The target is a spore coat protein from Clostridium.

Target sequence: MPRTEVQQFDDREMATAYLLTLKRAGREYAWSAMEVSNPELREFLKDVFTMSCNHAYEVWQWMVKKGFYSLSPAKPE

Starting minibinder: MIRDEEEQELLEIMRENLEIYRQLIKYYRDILDDDDDDDDKDKELIKPLLRNAKQVDRIIRMLIRALDD

All structures and binding outcomes here are computed predictions, not measurements.

Problem: Binder Y27 rests on target L41 and F44, and binder L45 on target E35 and V36. Can I order Y27F with L45F without expecting to lose binding?

Solution: No, predicted binding drops, so the starting design stays. The swaps remove a hydroxyl and enlarge a leucine to a ring, but the modelled complex is too uncertain to show which matters.

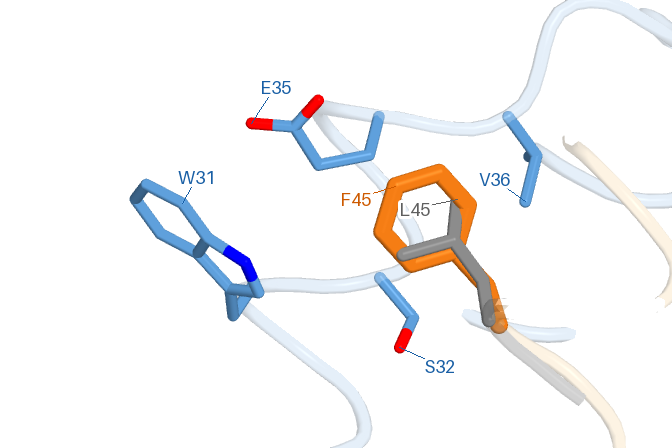
L45F near target W31, S32, E35 and V36, with the old side chain gray, the new one orange and target residues blue. Throughout, dashed lines are the polar contacts of just the one model drawn; only those that persist from model to model count as bonds in the text.

Problem: Binder N17 hydrogen-bonds to target H55, binder Y27 touches target L41 and F44, and binder D42 hydrogen-bonds to the target backbone at S37 and N38. Are N17Y, Y27P and D42E together harmful or helpful?

Solution: Harmful, by prediction, and they are dropped. No reliable arrangement emerges. Proline lacks a backbone NH and may disrupt the binder's first helix, though the other swaps could contribute.

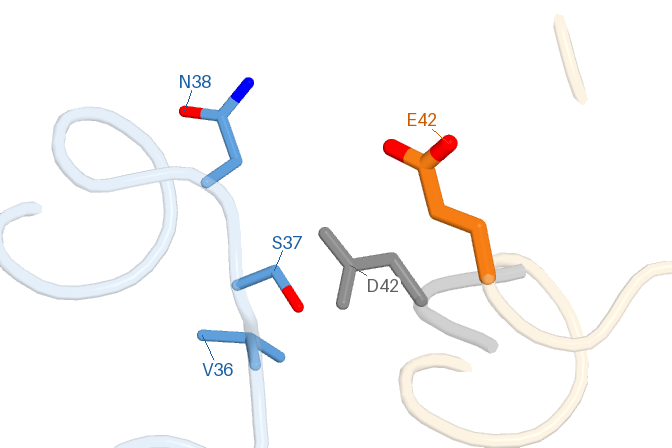
D42E laid onto the earlier design's pose, beside target V36, S37 and N38.

Problem: Binder L10 lies against target W62, and binder Y27 against target L41 and F44. How would L10T with Y27F change engagement?

Solution: Predicted engagement weakens, and neither swap is kept. The binder's placement is uncertain. Threonine's poor fit in helices is one possible cause, but its effect cannot be separated from Y27F.

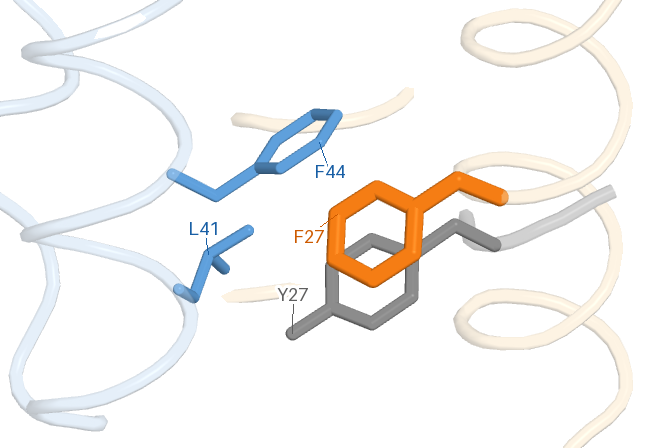
Y27F beside target L41 and F44.

Problem: In the binder's second helix, D42 holds the target's V36–N38 loop, while binder L49 meets target E28, S32 and L45. What's the binding outcome of D42S with L49F?

Solution: A predicted reduction, so the start stands. No trustworthy contacts are available. Serine may hold the loop less well, or phenylalanine may crowd the space that leucine fills.

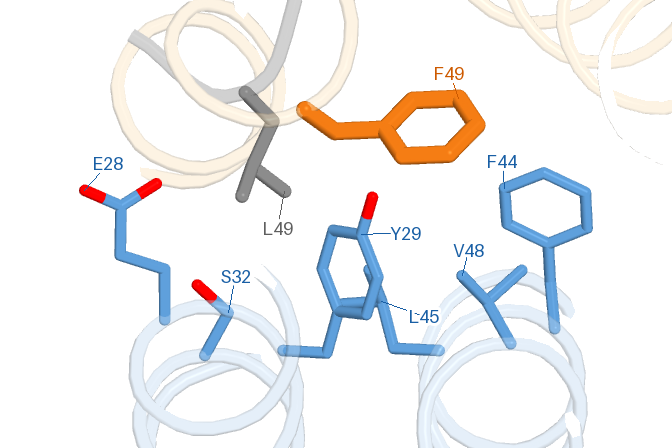
L49F among target E28, Y29, S32, F44, L45 and V48.

Problem: Binder E6 touches target K65 and makes a backbone hydrogen bond to target W62. Binder L24 nestles among target Y29, F44 and V48. Is the E6M, L24I variant a stronger binder than the best design so far?

Solution: No, it is predicted to be weaker and is set aside. Its docking is unresolved, but losing a negative charge near lysine or moving a branch within a hydrophobic patch could each be costly.

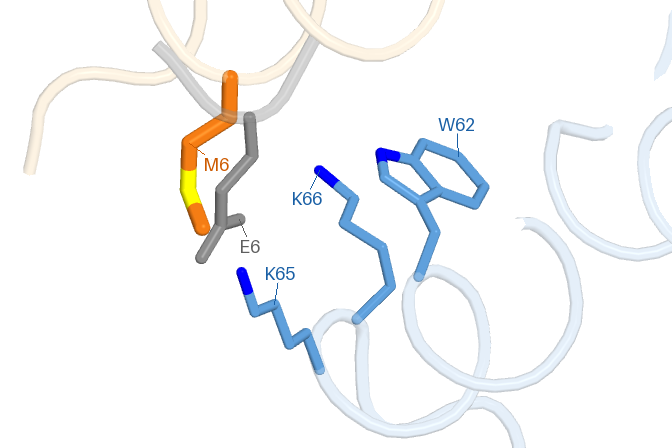
E6M laid onto the earlier design's pose, near target W62, K65 and K66.

Problem: Binder Y21 leans on and hydrogen-bonds to target Y29, and binder L45 touches target E35 and V36. Does the design bind better with Y21E and L45H?

Solution: No, predicted binding is about the same, and the start is retained. Binder E21 only grazes target Y29, while binder H45 keeps the leucine's partners. A salt bridge from binder E6 to target K66 and a hydrogen bond from binder D42 to target S37 appear, perhaps offsetting the lost ring.

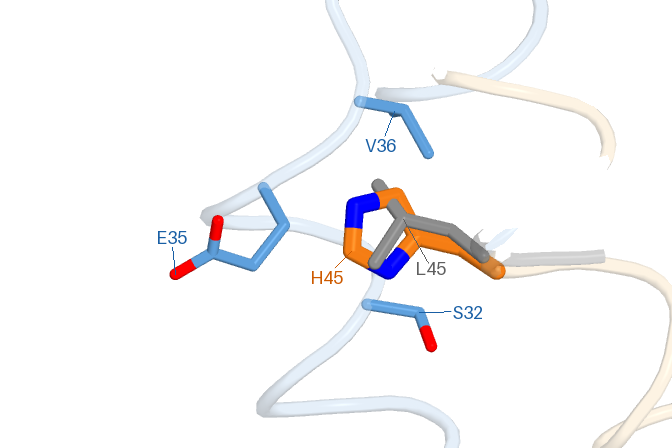
L45H beside target S32, E35 and V36.

Problem: Binder E9 forms a salt bridge with target K65, binder M14 meets target Y18, and binder D42 holds the target loop. Can I order E9V, M14L and D42E without expecting to lose binding?

Solution: No, binding is expected to fall, and the swaps are discarded. The complex cannot be modelled reliably. Valine cannot keep the salt bridge and glutamate may be too long for the loop, but neither is tested alone.

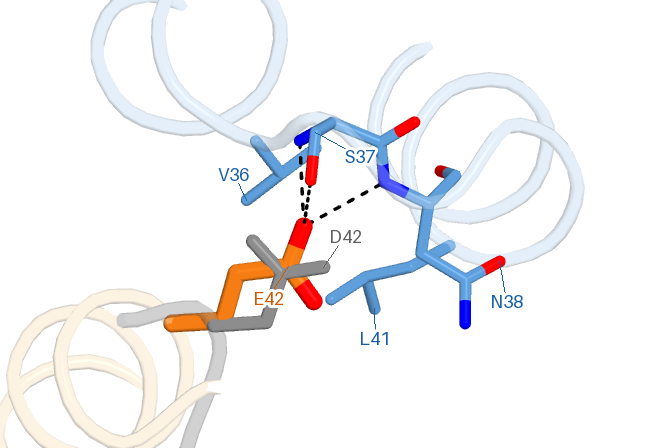
D42E near target V36, S37, N38 and L41.

Problem: Binder L10, in the first helix, sits against target W62. Is L10Q harmful or helpful to the complex?

Solution: Helpful, with a large predicted gain, making this the best design so far. Binder Q10 still lies against target W62, but the pose shifts. Binder M14 moves from target Y18 to W62, binder N17 gains a hydrogen bond to target E58, and binder Y21 reaches target M51. Binder E7 leaves the like charge of target D11, while binder E6 loses its backbone hydrogen bond.

Glutamine may cover the tryptophan while offering a polar tip to water, allowing a better seating. Polarity alone may not suffice, since threonine here, alongside Y27F, fares worse.

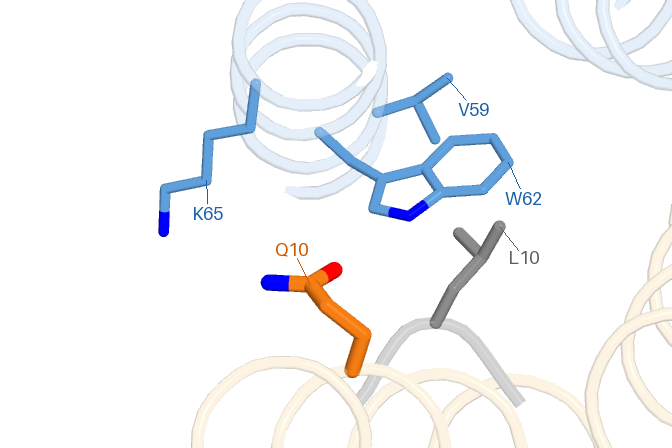
L10Q beside target V59, W62 and K65.

Problem: With Q10 carried forward, binder Y27 touches target F44 and binder I46 touches target L41. How would Y27S with I46P change engagement?

Solution: Predicted engagement weakens sharply, and both are rejected. No dependable structure results. Serine gives up an aromatic surface and proline may distort the second helix, so both could undermine contact with this hydrophobic patch.

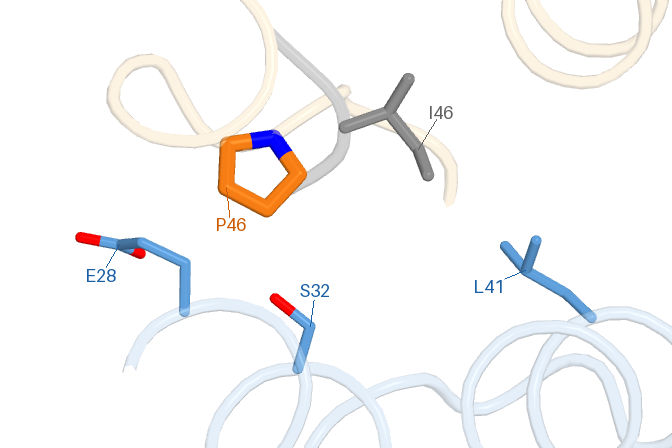
I46P laid onto the earlier design's pose, near target E28, S32 and L41.

Problem: Binder Y27 meets target F44, binder L49 meets target E28, Y29 and L45, and binder I59 meets target A17 and Y18. What's the binding outcome of Y27L, L49F and I59F?

Solution: A large predicted reduction, so none is kept. The binder has no clear placement. The added rings may be too bulky for the second helix to lie close to the target.

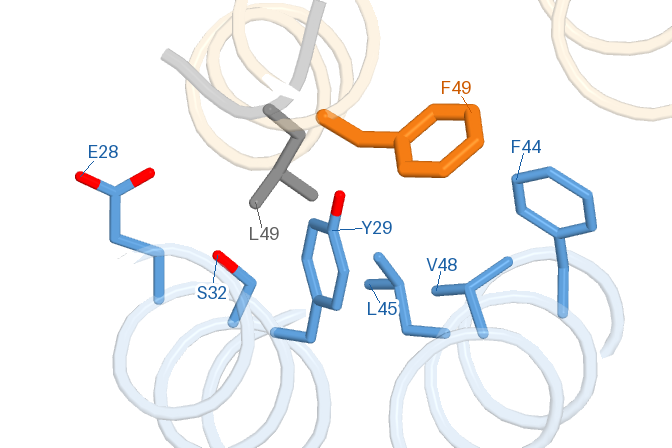
L49F among target E28, Y29, S32, F44, L45 and V48.

Problem: Binder I31 brushes target L41, binder M62 touches target M14, and binder L63 covers target M14 and Y18. Is the I31F, M62P, L63N variant stronger than the best design so far?

Solution: No, it is predicted to be far weaker and is dropped. Its contacts are uncertain, but proline next to a polar asparagine plausibly spoils both the helix and its hydrophobic face.

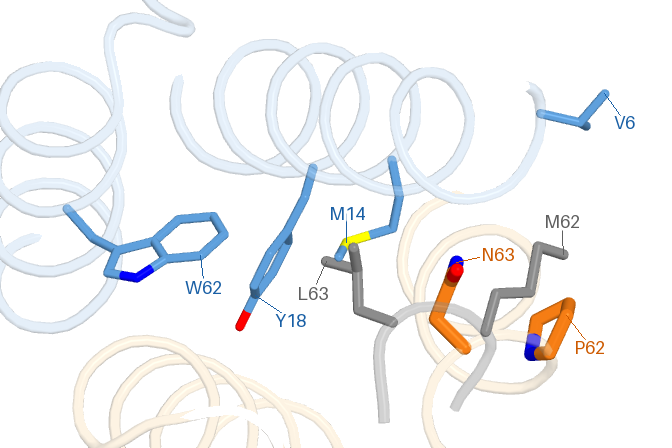
L63N and M62P near target V6, M14, Y18 and W62.

Problem: Binder E7 has no steady partner, binder N17 hydrogen-bonds to target H55 and E58, and binder P48 skims target E28. Does the design bind better with E7D, N17K and P48T?

Solution: Yes, predicted binding is better, and all three are carried forward. Binder D7 hydrogen-bonds to target W62 and forms a salt bridge with target K66. Binder K17 lies along target H55 and pairs with target E58, while binder T48 settles against target E28.

Binder R3, D4 and E6 also gain salt bridges to target D11, K66 and K65, respectively, although binder Y28 loses a hydrogen bond to target Y29. Better charge matching and removal of a helical proline may both help.

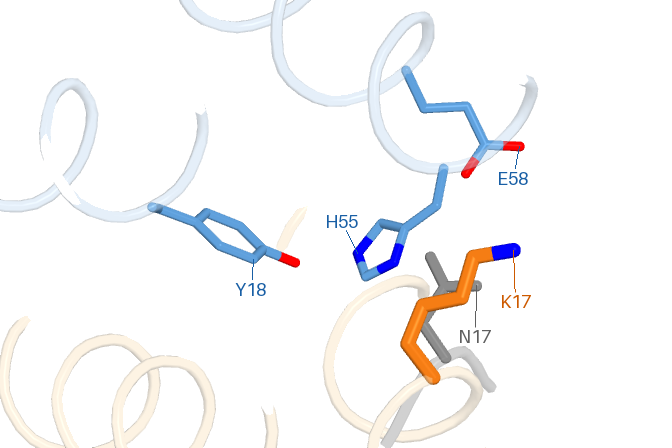
N17K beside target Y18, H55 and E58.

Problem: Binder Y28 now only brushes target Y29, F44, L45 and V48, and binder A66 touches target M14. Can I order Y28F with A66Y without expecting to lose binding?

Solution: Yes, binding is predicted to improve, and both join the best design so far. Binder F28 rests on target L45. Binder Y66 spreads over target D10, D11 and M14, hydrogen-bonding to that D11's side chain and backbone. The pair seems to remove a hydroxyl from greasy surroundings and add one where it has partners, though each swap's share is unknown.

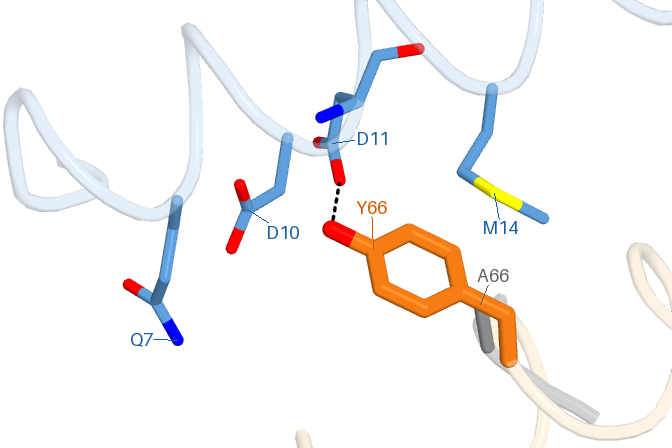
A66Y beside target Q7, D10, D11 and M14.

Problem: Binder L45 touches target S32, E35 and V36, binder N52 touches target A25, and binder I60 touches target Y18. Are L45R, N52I and I60L together harmful or helpful?

Solution: Very harmful, by prediction, and they are discarded. Binder R45 gains a salt bridge to target E28 and a hydrogen bond to target S32, binder I52 meets target A25 and E28, and binder L60 stays on target Y18. However, binder M14 loses target Y18 and binder K17 loses its bridge to target E58. Reshaping position 60 may disturb that neighborhood.

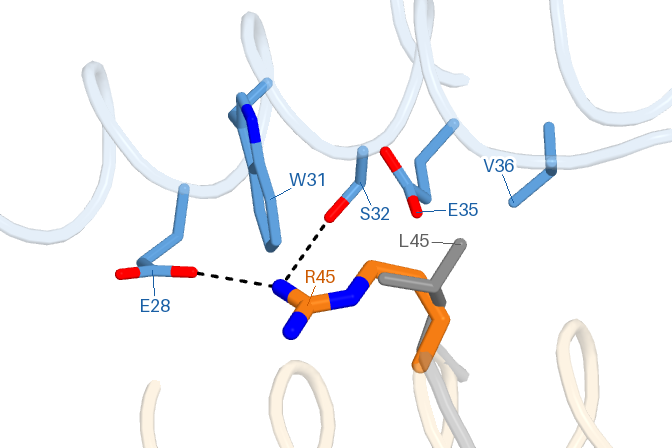
L45R among target E28, W31, S32, E35 and V36.

Problem: Binder M1, in the opening loop, has no steady contact, binder I46 meets target L41, and binder I60 meets target Y18. How would M1W, I46F and I60M change engagement?

Solution: Predicted engagement weakens greatly, so none is adopted. Binder W1 reaches target D11, W62 and F68, binder F46 adds target V36, and binder M60 keeps target Y18. Binder D39 loses a hydrogen bond to target S37, and binder D42 slips off target V36. Crowding near that loop, or the changed shape at 60, may outweigh the added contacts.

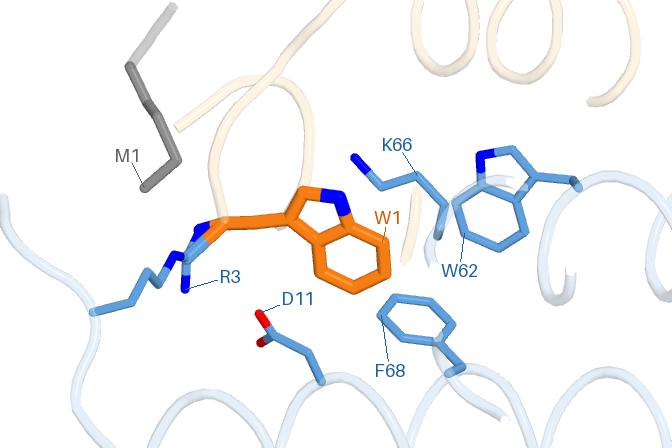
M1W with the old binder laid onto the new pose, near target R3, D11, W62, K66 and F68.

Problem: Binder L45 lies against target S32, E35 and V36. What's the binding outcome of L45R alone?

Solution: No meaningful predicted shift, so leucine stays. Arginine again pairs with target E28 and hydrogen-bonds to target S32, perhaps only repaying the cost of shedding water and fixing a flexible side chain. This points to N52I, I60L or the combination as the source of the earlier loss.

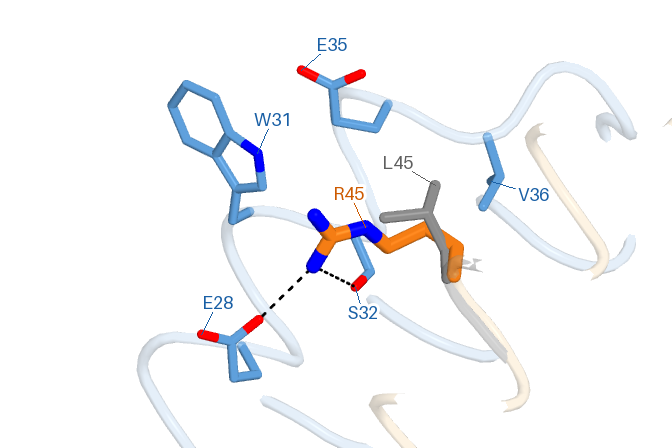
L45R beside target E28, W31, S32, E35 and V36.

Problem: Binder Q55, in the second helix, just reaches target T21. Is the Q55M variant stronger than the best design so far?

Solution: No, it is predicted to be equivalent, and glutamine stays. Methionine also only grazes target T21, suggesting that this position is peripheral. A new hydrogen bond from binder Y66 to the backbone of target Q7 brings no evident benefit.

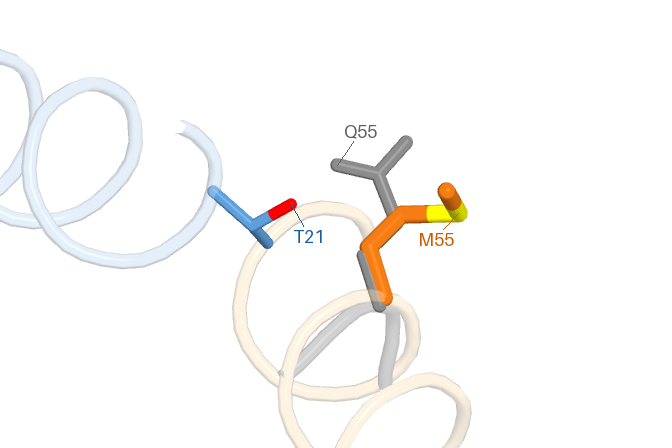
Q55M beside target T21.

Problem: Binder R3 forms a salt bridge with target D11 but sits against the like-charged target R3. Binder I60 rests on target Y18. Does the design bind better with R3D and I60V?

Solution: No, predicted binding is far worse, and both are dropped. Binder D3 has no lasting contact, while binder V60 still meets target Y18. Losing the bridge, trimming the hydrophobic side chain, or both may outweigh the relieved repulsion.

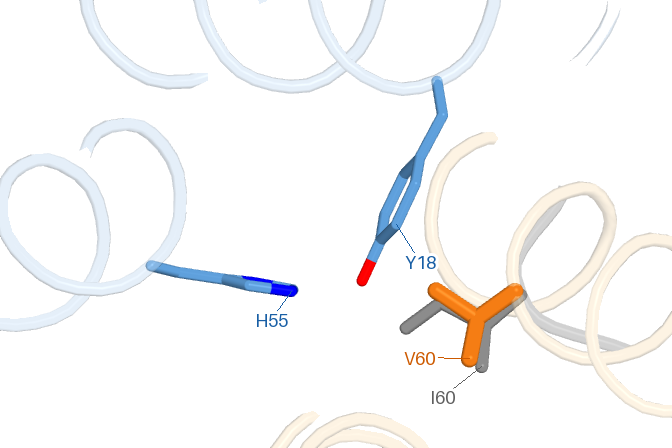
I60V near target Y18 and H55.

Problem: Binder E6 and D7 form salt bridges with target K65 and K66, respectively, and D7 also hydrogen-bonds to target W62. Binder I60 touches target Y18. Can I order E6Q, D7S and I60V without expecting to lose binding?

Solution: No, predicted binding falls steeply, and the variant is rejected. Binder Q6 still touches target K65, binder S7 keeps the hydrogen bond, and binder V60 stays on target Y18, but both salt bridges vanish. The lost charges probably matter, although I60V may share the blame.

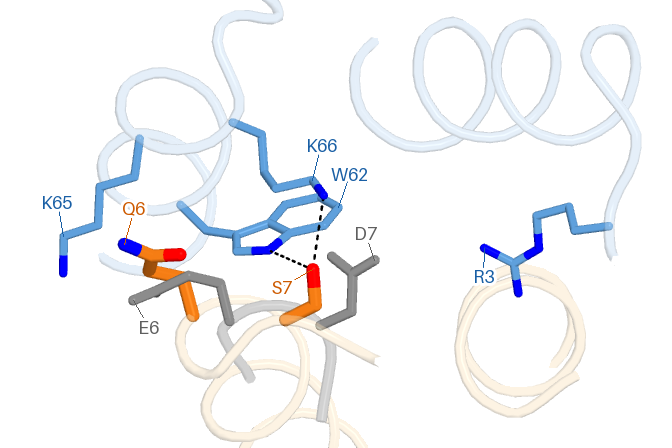
D7S and E6Q near target R3, W62, K65 and K66.

The overall best design carries E7D, L10Q, N17K, Y28F, P48T and A66Y. It has a confidently modelled interface and is predicted to bind far better than the start.

Final sequence: MIRDEEDQEQLEIMREKLEIYRQLIKYFRDILDDDDDDDDKDKELIKTLLRNAKQVDRIIRMLIRYLDD

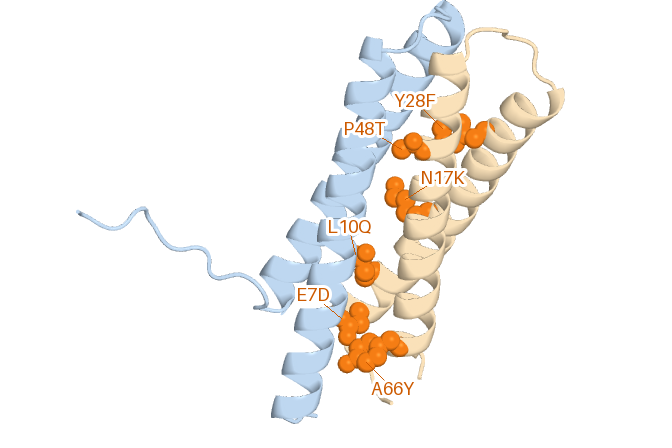
The final complex, with the target pale blue, the binder pale orange and side chains that differ from the start as orange spheres.

Against this target, the predictions favor a snug hydrophobic face bordered by matched polar groups. Binder I20, L24, Y27 and F28 cover the target's F44, L45, V48 and M51 patch, with binder I46 and L49 alongside. Binder I59, I60 and L63 surround target Y18, and a tyrosine at binder 66 offers a ring to target M14 and hydrogen bonding to target D11.

Glutamine at binder 10, against target W62, is the only gain traced to a single swap. The predictions also favor acids at binder 4, 6 and 7 facing target K65 and K66, bases at binder 3 and 17 facing target D11 and E58, and aspartate at binder 42 against the target loop. Binder 45 accepts arginine and 55 accepts methionine, without gain.

They argue against helical prolines, extra bulk at binder 46, 49 or 59, and replacing binder Y27, D42 or I60, though each of these cautions rests on variants with several swaps.